# Reading a nanobody interface, one side chain at a time

Our target was a metal-binding protein from Rhodobacterales: MGDRITVCATCREGAGRALADHLREKGVAVRLVECLNACSAPLALAVTGEGKATYLFTGVDPEAQAEEVVAFAALYRDAPRGEVADARPCGNLRFCLRGRIPA

Our binder was a nanobody, which began as: QLQLVETGGGLVKPGGSLRLSCVVSGFTSGIYFLAWVRQAPGKELEWVSTILAKFGITYYEDSVRGRFTISTDNAKNTLYLQMSSLKPEDTAVYYCARNSGFNYDDIKYFDPWGQGTQVTVSS

In silico complex, binder last:
Amino acid sequence: MGDRITVCATCREGAGRALADHLREKGVAVRLVECLNACSAPLALAVTGEGKATYLFTGVDPEAQAEEVVAFAALYRDAPRGEVADARPCGNLRFCLRGRIPA
Amino acid sequence: QLQLVETGGGLVKPGGSLRLSCVVSGFTSGIYFLAWVRQAPGKELEWVSTILAKFGITYYEDSVRGRFTISTDNAKNTLYLQMSSLKPEDTAVYYCARNSGFNYDDIKYFDPWGQGTQVTVSS
Repeated sequence: MGDRITVCATCREGAGRALADHLREKGVAVRLVECLNACSAPLALAVTGEGKATYLFTGVDPEAQAEEVVAFAALYRDAPRGEVADARPCGNLRFCLRGRIPA
Repeated sequence: QLQLVETGGGLVKPGGSLRLSCVVSGFTSGIYFLAWVRQAPGKELEWVSTILAKFGITYYEDSVRGRFTISTDNAKNTLYLQMSSLKPEDTAVYYCARNSGFNYDDIKYFDPWGQGTQVTVSS
């Protein structure tokens, strides 16, 4: 409730849409947006929620890491103030972390 | 199996400098979330610095900011800590570690760890 993943997919719109559809199947609220100058990379995405920490990931592979994003979304939903400490359930997603804004 | 090996510790006078090295083996280079942590005699572990090697983003504990520099050489799979303006309170065993969490300074989620290298700052 209130949580959202924003998927930036300017150069990878088809892959971004597929990821967004997959996340929606898992009950995750998703917004698909364009990013300027993101032409050659896998997707950028942001995870936000009211009163919660914000996470920015870049270089996410929308096919290989889809389940890692689903796992993060679940941990984020269940974590107090959305602060996810243990990255191991999310595989290689921690290497894509570009920024985190505390709650 | 990932292995981390620290070198470069030693005895140095206050105001001096040392460069610590941590060679990473058993994993592919360049994308690890790597950190330095220290433990002074009789004290708890203290996070020192973290680098997210993929983006070159660095974080420092306040007492070392401006004096210590974390960096990597991906071609050599090596993490460095350049320490300058050293103080007696910097005396500790210094460990390198991989960050298995999302928080850059939460040592509870660091794993694995190197064996440590002793740094002694004494007048």

Let me walk you around the site. The target offered a loop from V84 to A87, a helical stretch including R88, C90, R94, F95 and C96, and then L97. Nearby were helical F72 and the strand residues F57, T58, G59, R98 and R100. In the starting model, the nanobody's CDR1 met target F95, CDR2 lay against C96 through R98, and CDR3 ran along the loop and reached R94.

Every structure you will hear about was computed, and every outcome reflects how good the interface looked in prediction, with no experiment behind it. Each mutant was compared with the best design up to that point, which I will call the template. Residues are numbered sequentially along each chain, without an antibody numbering scheme.

## 1. F102I

We begin in CDR3 with F102I, which the calculation strongly disfavored. The phenylalanine had nestled among target F57, F72, V84, D86, A87, C90, R94 and L97, while its backbone hydrogen-bonded to that of A85. With isoleucine, the nanobody could not be placed reliably. Both residues are hydrophobic, but a short, branched chain probably could not fill this largely nonpolar pocket as a flat ring did.

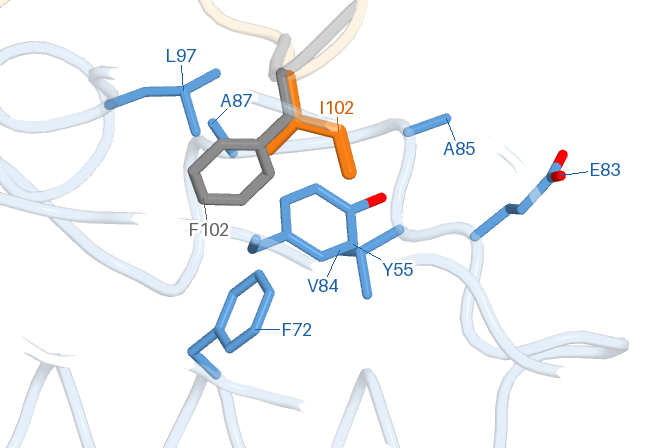
F102I laid onto the template's pose, with the old side chain gray, the new one orange, and target residues including F72, V84 and L97 blue. Dashes in these pictures mark polar contacts in a single prediction; a bond that most other predictions lack is treated as absent in the text.

## 2. F55E

F55E, in CDR2, was disfavored. The ring had rested on target C96, L97 and R98, and the mutant gave no trustworthy pose. You might have expected glutamate to pair with that arginine, but any attraction apparently failed to repay the loss of a broad packing surface.

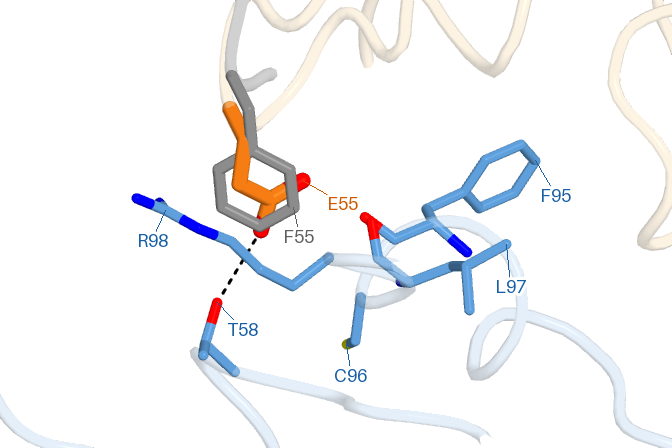
F55E beside target C96, L97 and R98.

## 3. S100L

The calculation favored S100L in CDR3, and this mutant became the template. Serine and leucine made the same contacts: a backbone hydrogen bond with target A87 and packing against R88. So what changed? An arginine has a nonpolar stem beneath its charged tip, and my inference is that leucine covered that stem better.

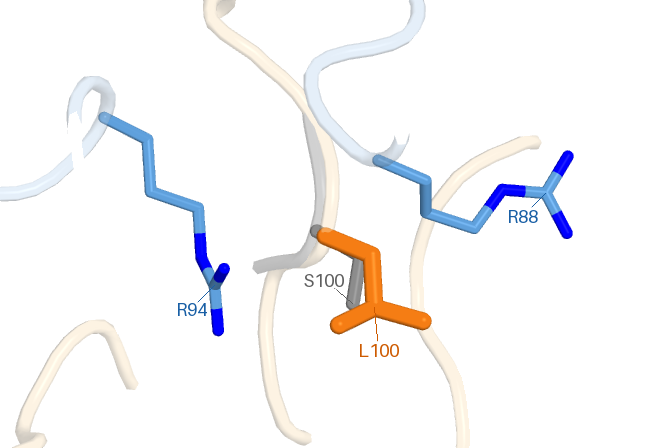
S100L with target R88 and R94.

## 4. F33M

Over in CDR1, F33M was heavily disfavored. In the template, F33 leaned on target R94 and F95, whereas the methionine mutant had no dependable placement. A rigid aromatic face suits both arginine and phenylalanine as neighbors, and a flexible chain may have been a poor substitute.

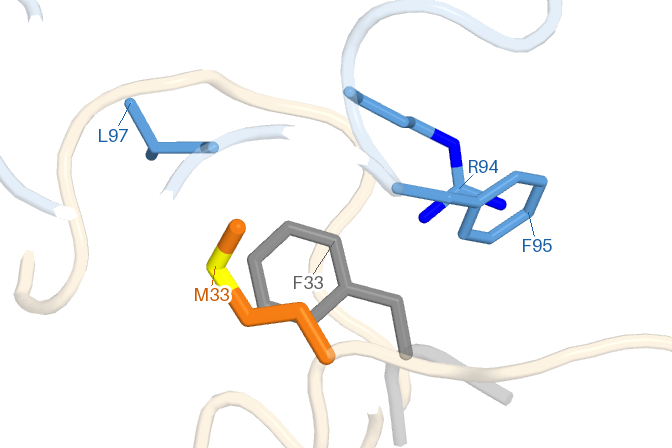
F33M near target R94, F95 and L97.

## 5. L100K

L100K was disfavored by a wide margin. Leucine had lain against target R88, with its backbone bonded to A87, and lysine left the pose uncertain. Putting a positive charge beside R88, with target R94 also in the neighborhood, plausibly introduced repulsion.

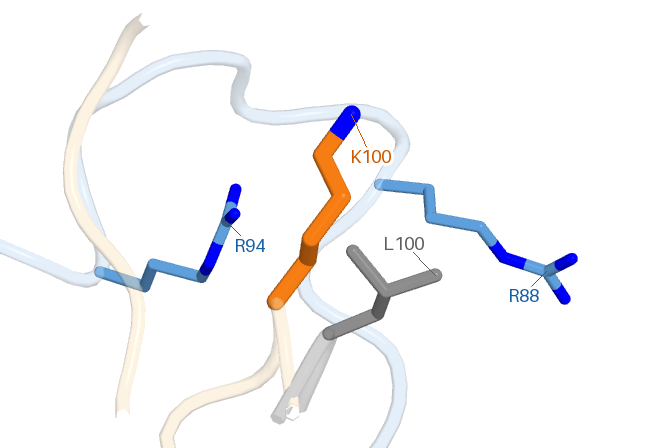
L100K laid onto the template's pose, with target R88 and R94.

## 6. F33D

The calculation disfavored F33D. Aspartate still met target F95, but the ring's contact with R94 was gone. Notice that an acid near an arginine did not automatically make a salt bridge. This one may simply have been too short to replace the aromatic surface.

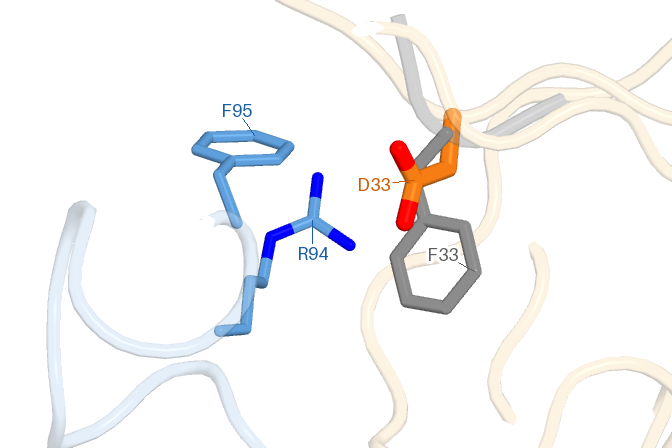
F33D alongside target R94 and F95.

## 7. F102L

Back in CDR3, F102L came out disfavored. The template's phenylalanine sat in the pocket around target F57, F72 and V84, here touching L93 as well. No reliable arrangement emerged for leucine, so I cannot tell you which contacts survived. The result suggests that hydrophobic character alone was not enough.

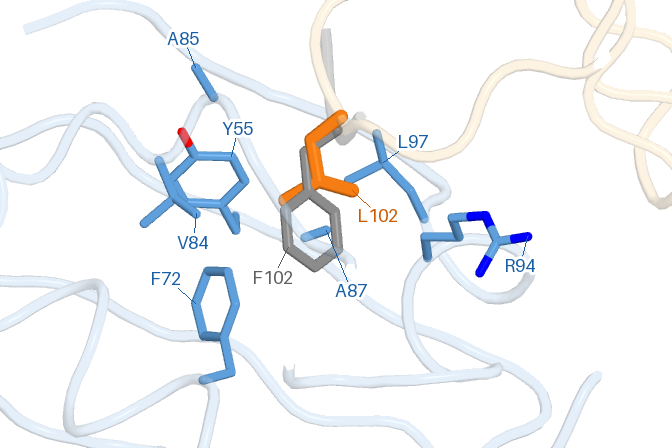
F102L among target F72, V84, A87, R94 and L97.

## 8. Y109E

Y109E, further along CDR3, was strongly disfavored by the calculation. Tyrosine had covered target A85 and D86, and with glutamate the complex could not be modelled with confidence. The edit removed a ring and brought a negative charge toward D86. Either could have hurt, and this mutant did not separate the two.

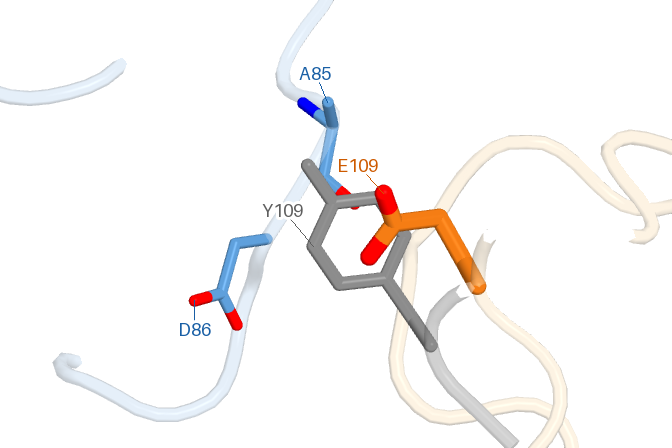
Y109E next to target A85 and D86.

## 9. F102Y

With F102Y, the calculation returned a sharply disfavored mutant. Phenylalanine had fitted against target F57, F72, V84 and their neighbors, yet adding just a hydroxyl left the nanobody without a convincing pose. A buried hydroxyl needs both room and a hydrogen-bond partner, and this pocket may have lacked one or both.

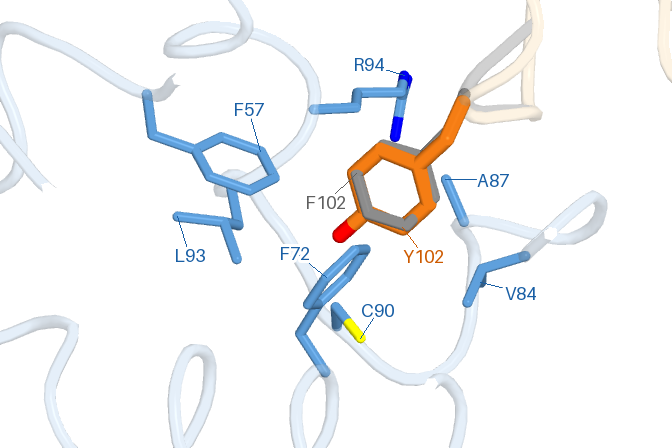
F102Y surrounded by target F57, F72, V84, C90 and L93.

## 10. F33Y

F33Y was favored, so it joined S100L in the template. Tyrosine kept the ring's packing on target R94 and F95. No new hydrogen bond to the target appeared, and the contacts did not explain the gain. Together with the methionine and aspartate mutants, though, it pointed to a preference for an aromatic residue here.

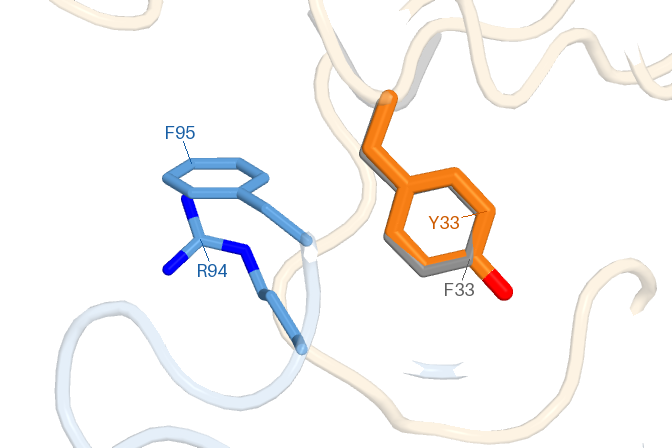
F33Y with target R94 and F95.

## 11. I57V

The calculation was indifferent to I57V in CDR2, and the template kept its isoleucine. Both side chains only grazed target R98. Presumably, losing a methyl group mattered little where the contact was already so light.

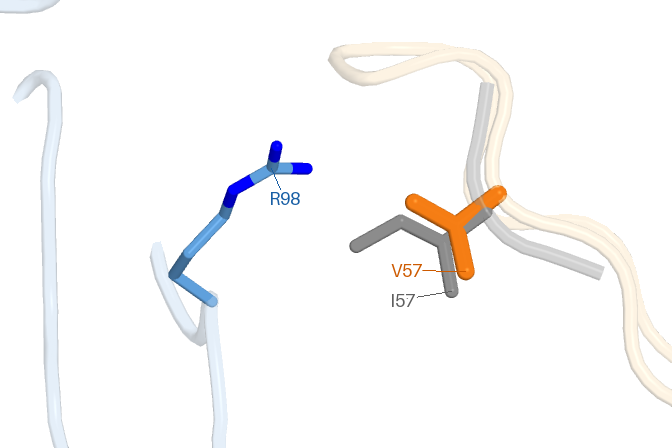
I57V beside target R98.

## 12. D106S

D106S, in CDR3, proved strongly disfavored. Aspartate had merely brushed target A85, and serine made no consistent contact with the target. That small difference hardly accounted for so large an effect. Perhaps the aspartate helped hold CDR3 in shape, but please take that as conjecture.

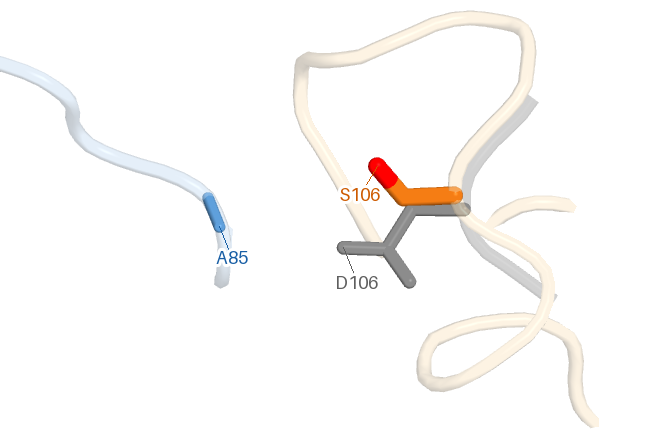
D106S near target A85.

## 13. R98N

R98N, an edit to the nanobody's own arginine at the base of CDR3, was favored by the calculation. It entered the template alongside S100L and F33Y. The arginine had held its positive charge close to target R94, while neutral asparagine made only a glancing contact there. Relief of repulsion seems the likeliest reason for the gain.

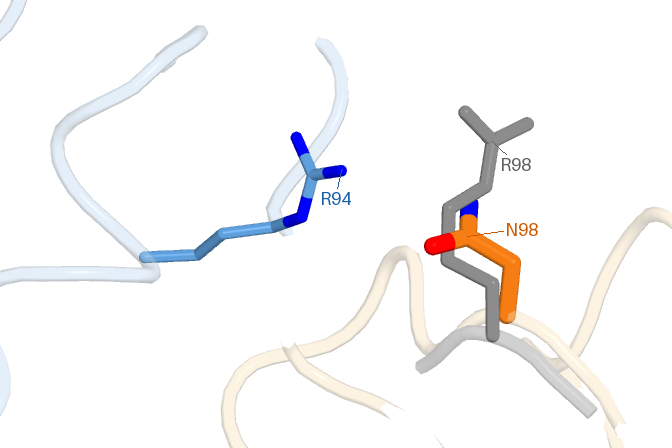
The nanobody edit R98N with target R94.

## 14. F102G

On this template, F102G was heavily disfavored. Glycine removed the entire side chain that had reached target F57, F72, V84 and L97, and the pose became unreliable. An empty pocket and a more flexible CDR3 could both have contributed.

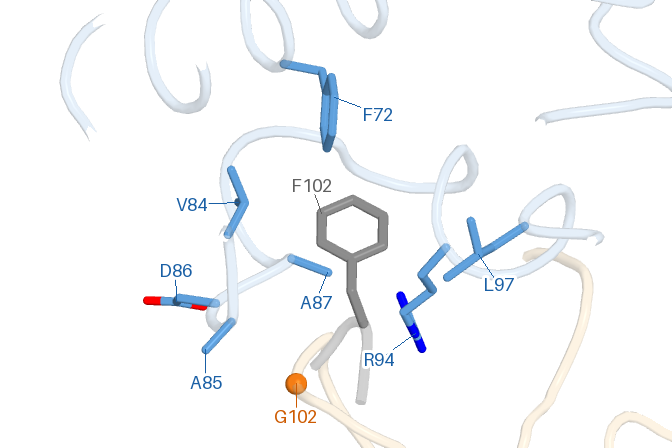
F102G laid onto the template's pose, with target F72, V84, A87, R94 and L97.

## 15. F102Y

The calculation disfavored F102Y when it was repeated with Y33 and N98 in place. This time tyrosine kept all of phenylalanine's contacts, including the backbone bond to target A85, and binder F55 even picked up target L97. The contacts therefore did not explain the loss, although a cost for burying the hydroxyl would fit both tyrosine mutants.

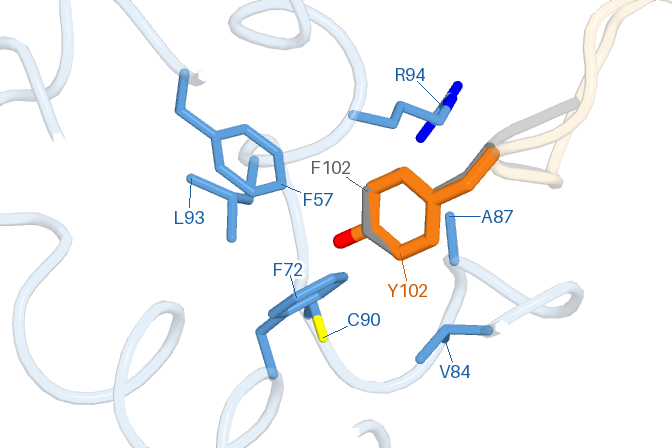
F102Y among target F57, F72, V84, C90 and R94.

## 16. F102L

F102L, repeated on the same template, was disfavored by a large margin. Leucine retained the backbone bond to target A85 and still met F72, V84, A87, R94 and L97. It gained target Y55 but lost F57, D86 and C90. I read that as a side chain that entered the pocket without matching the ring's shape or reach.

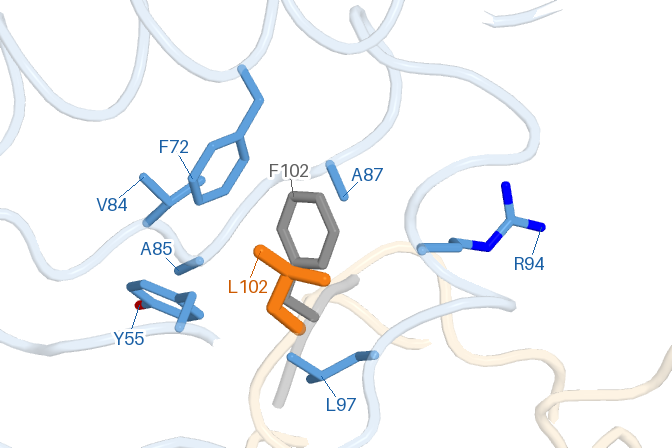
F102L with target Y55, F72, V84, R94 and L97.

## The resulting design

The best design of the series carried F33Y+R98N+S100L, and the calculation strongly favored it over the start. Here is its sequence: QLQLVETGGGLVKPGGSLRLSCVVSGFTSGIYYLAWVRQAPGKELEWVSTILAKFGITYYEDSVRGRFTISTDNAKNTLYLQMSSLKPEDTAVYYCANNLGFNYDDIKYFDPWGQGTQVTVSS

Its interface was predicted with confidence. Binder I31, Y33, L52 and K54 gathered around target F95, and K54 also hydrogen-bonded to the backbone of target G59. Binder F55 lay on target T58, C96 and R98, with I57 against that same arginine. CDR3 made backbone hydrogen bonds to target A85, A87 and R94.

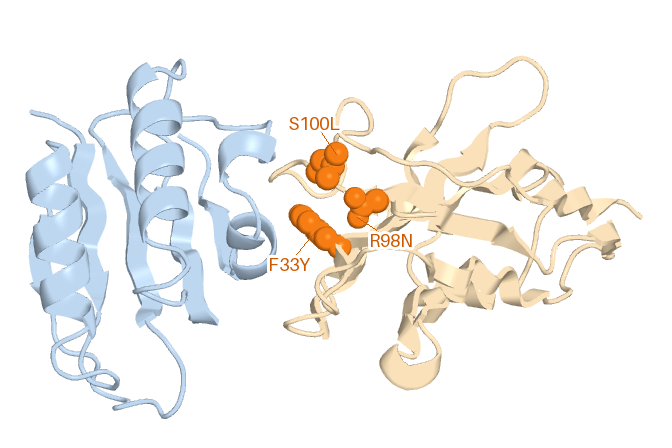
The whole final complex, with the target pale blue, the binder pale orange, and the side chains from F33Y+R98N+S100L as orange spheres.

## What this target wants from a binder

So what should you take home? Above all, the predictions favored phenylalanine at binder position 102, in the pocket lined by target F57, F72 and V84. Isoleucine, leucine, glycine and even tyrosine all fell short.

Around that anchor, they favored an aromatic residue at 33 against target R94 and F95, with tyrosine the best of those tried. They also preferred leucine at 100 against target R88, and neutral asparagine over arginine at 98. Binder F55, Y109 and D106 were each worth keeping, though each faced only one alternative, while position 57 accepted isoleucine or valine.

As for what to avoid, the predictions argued against positive charges beside target R88 and R94, and against trading interface rings for acids, even next to an arginine. For all the charge on this site, what they favored was close-fitting aromatic and nonpolar packing, supported by backbone hydrogen bonds from CDR3.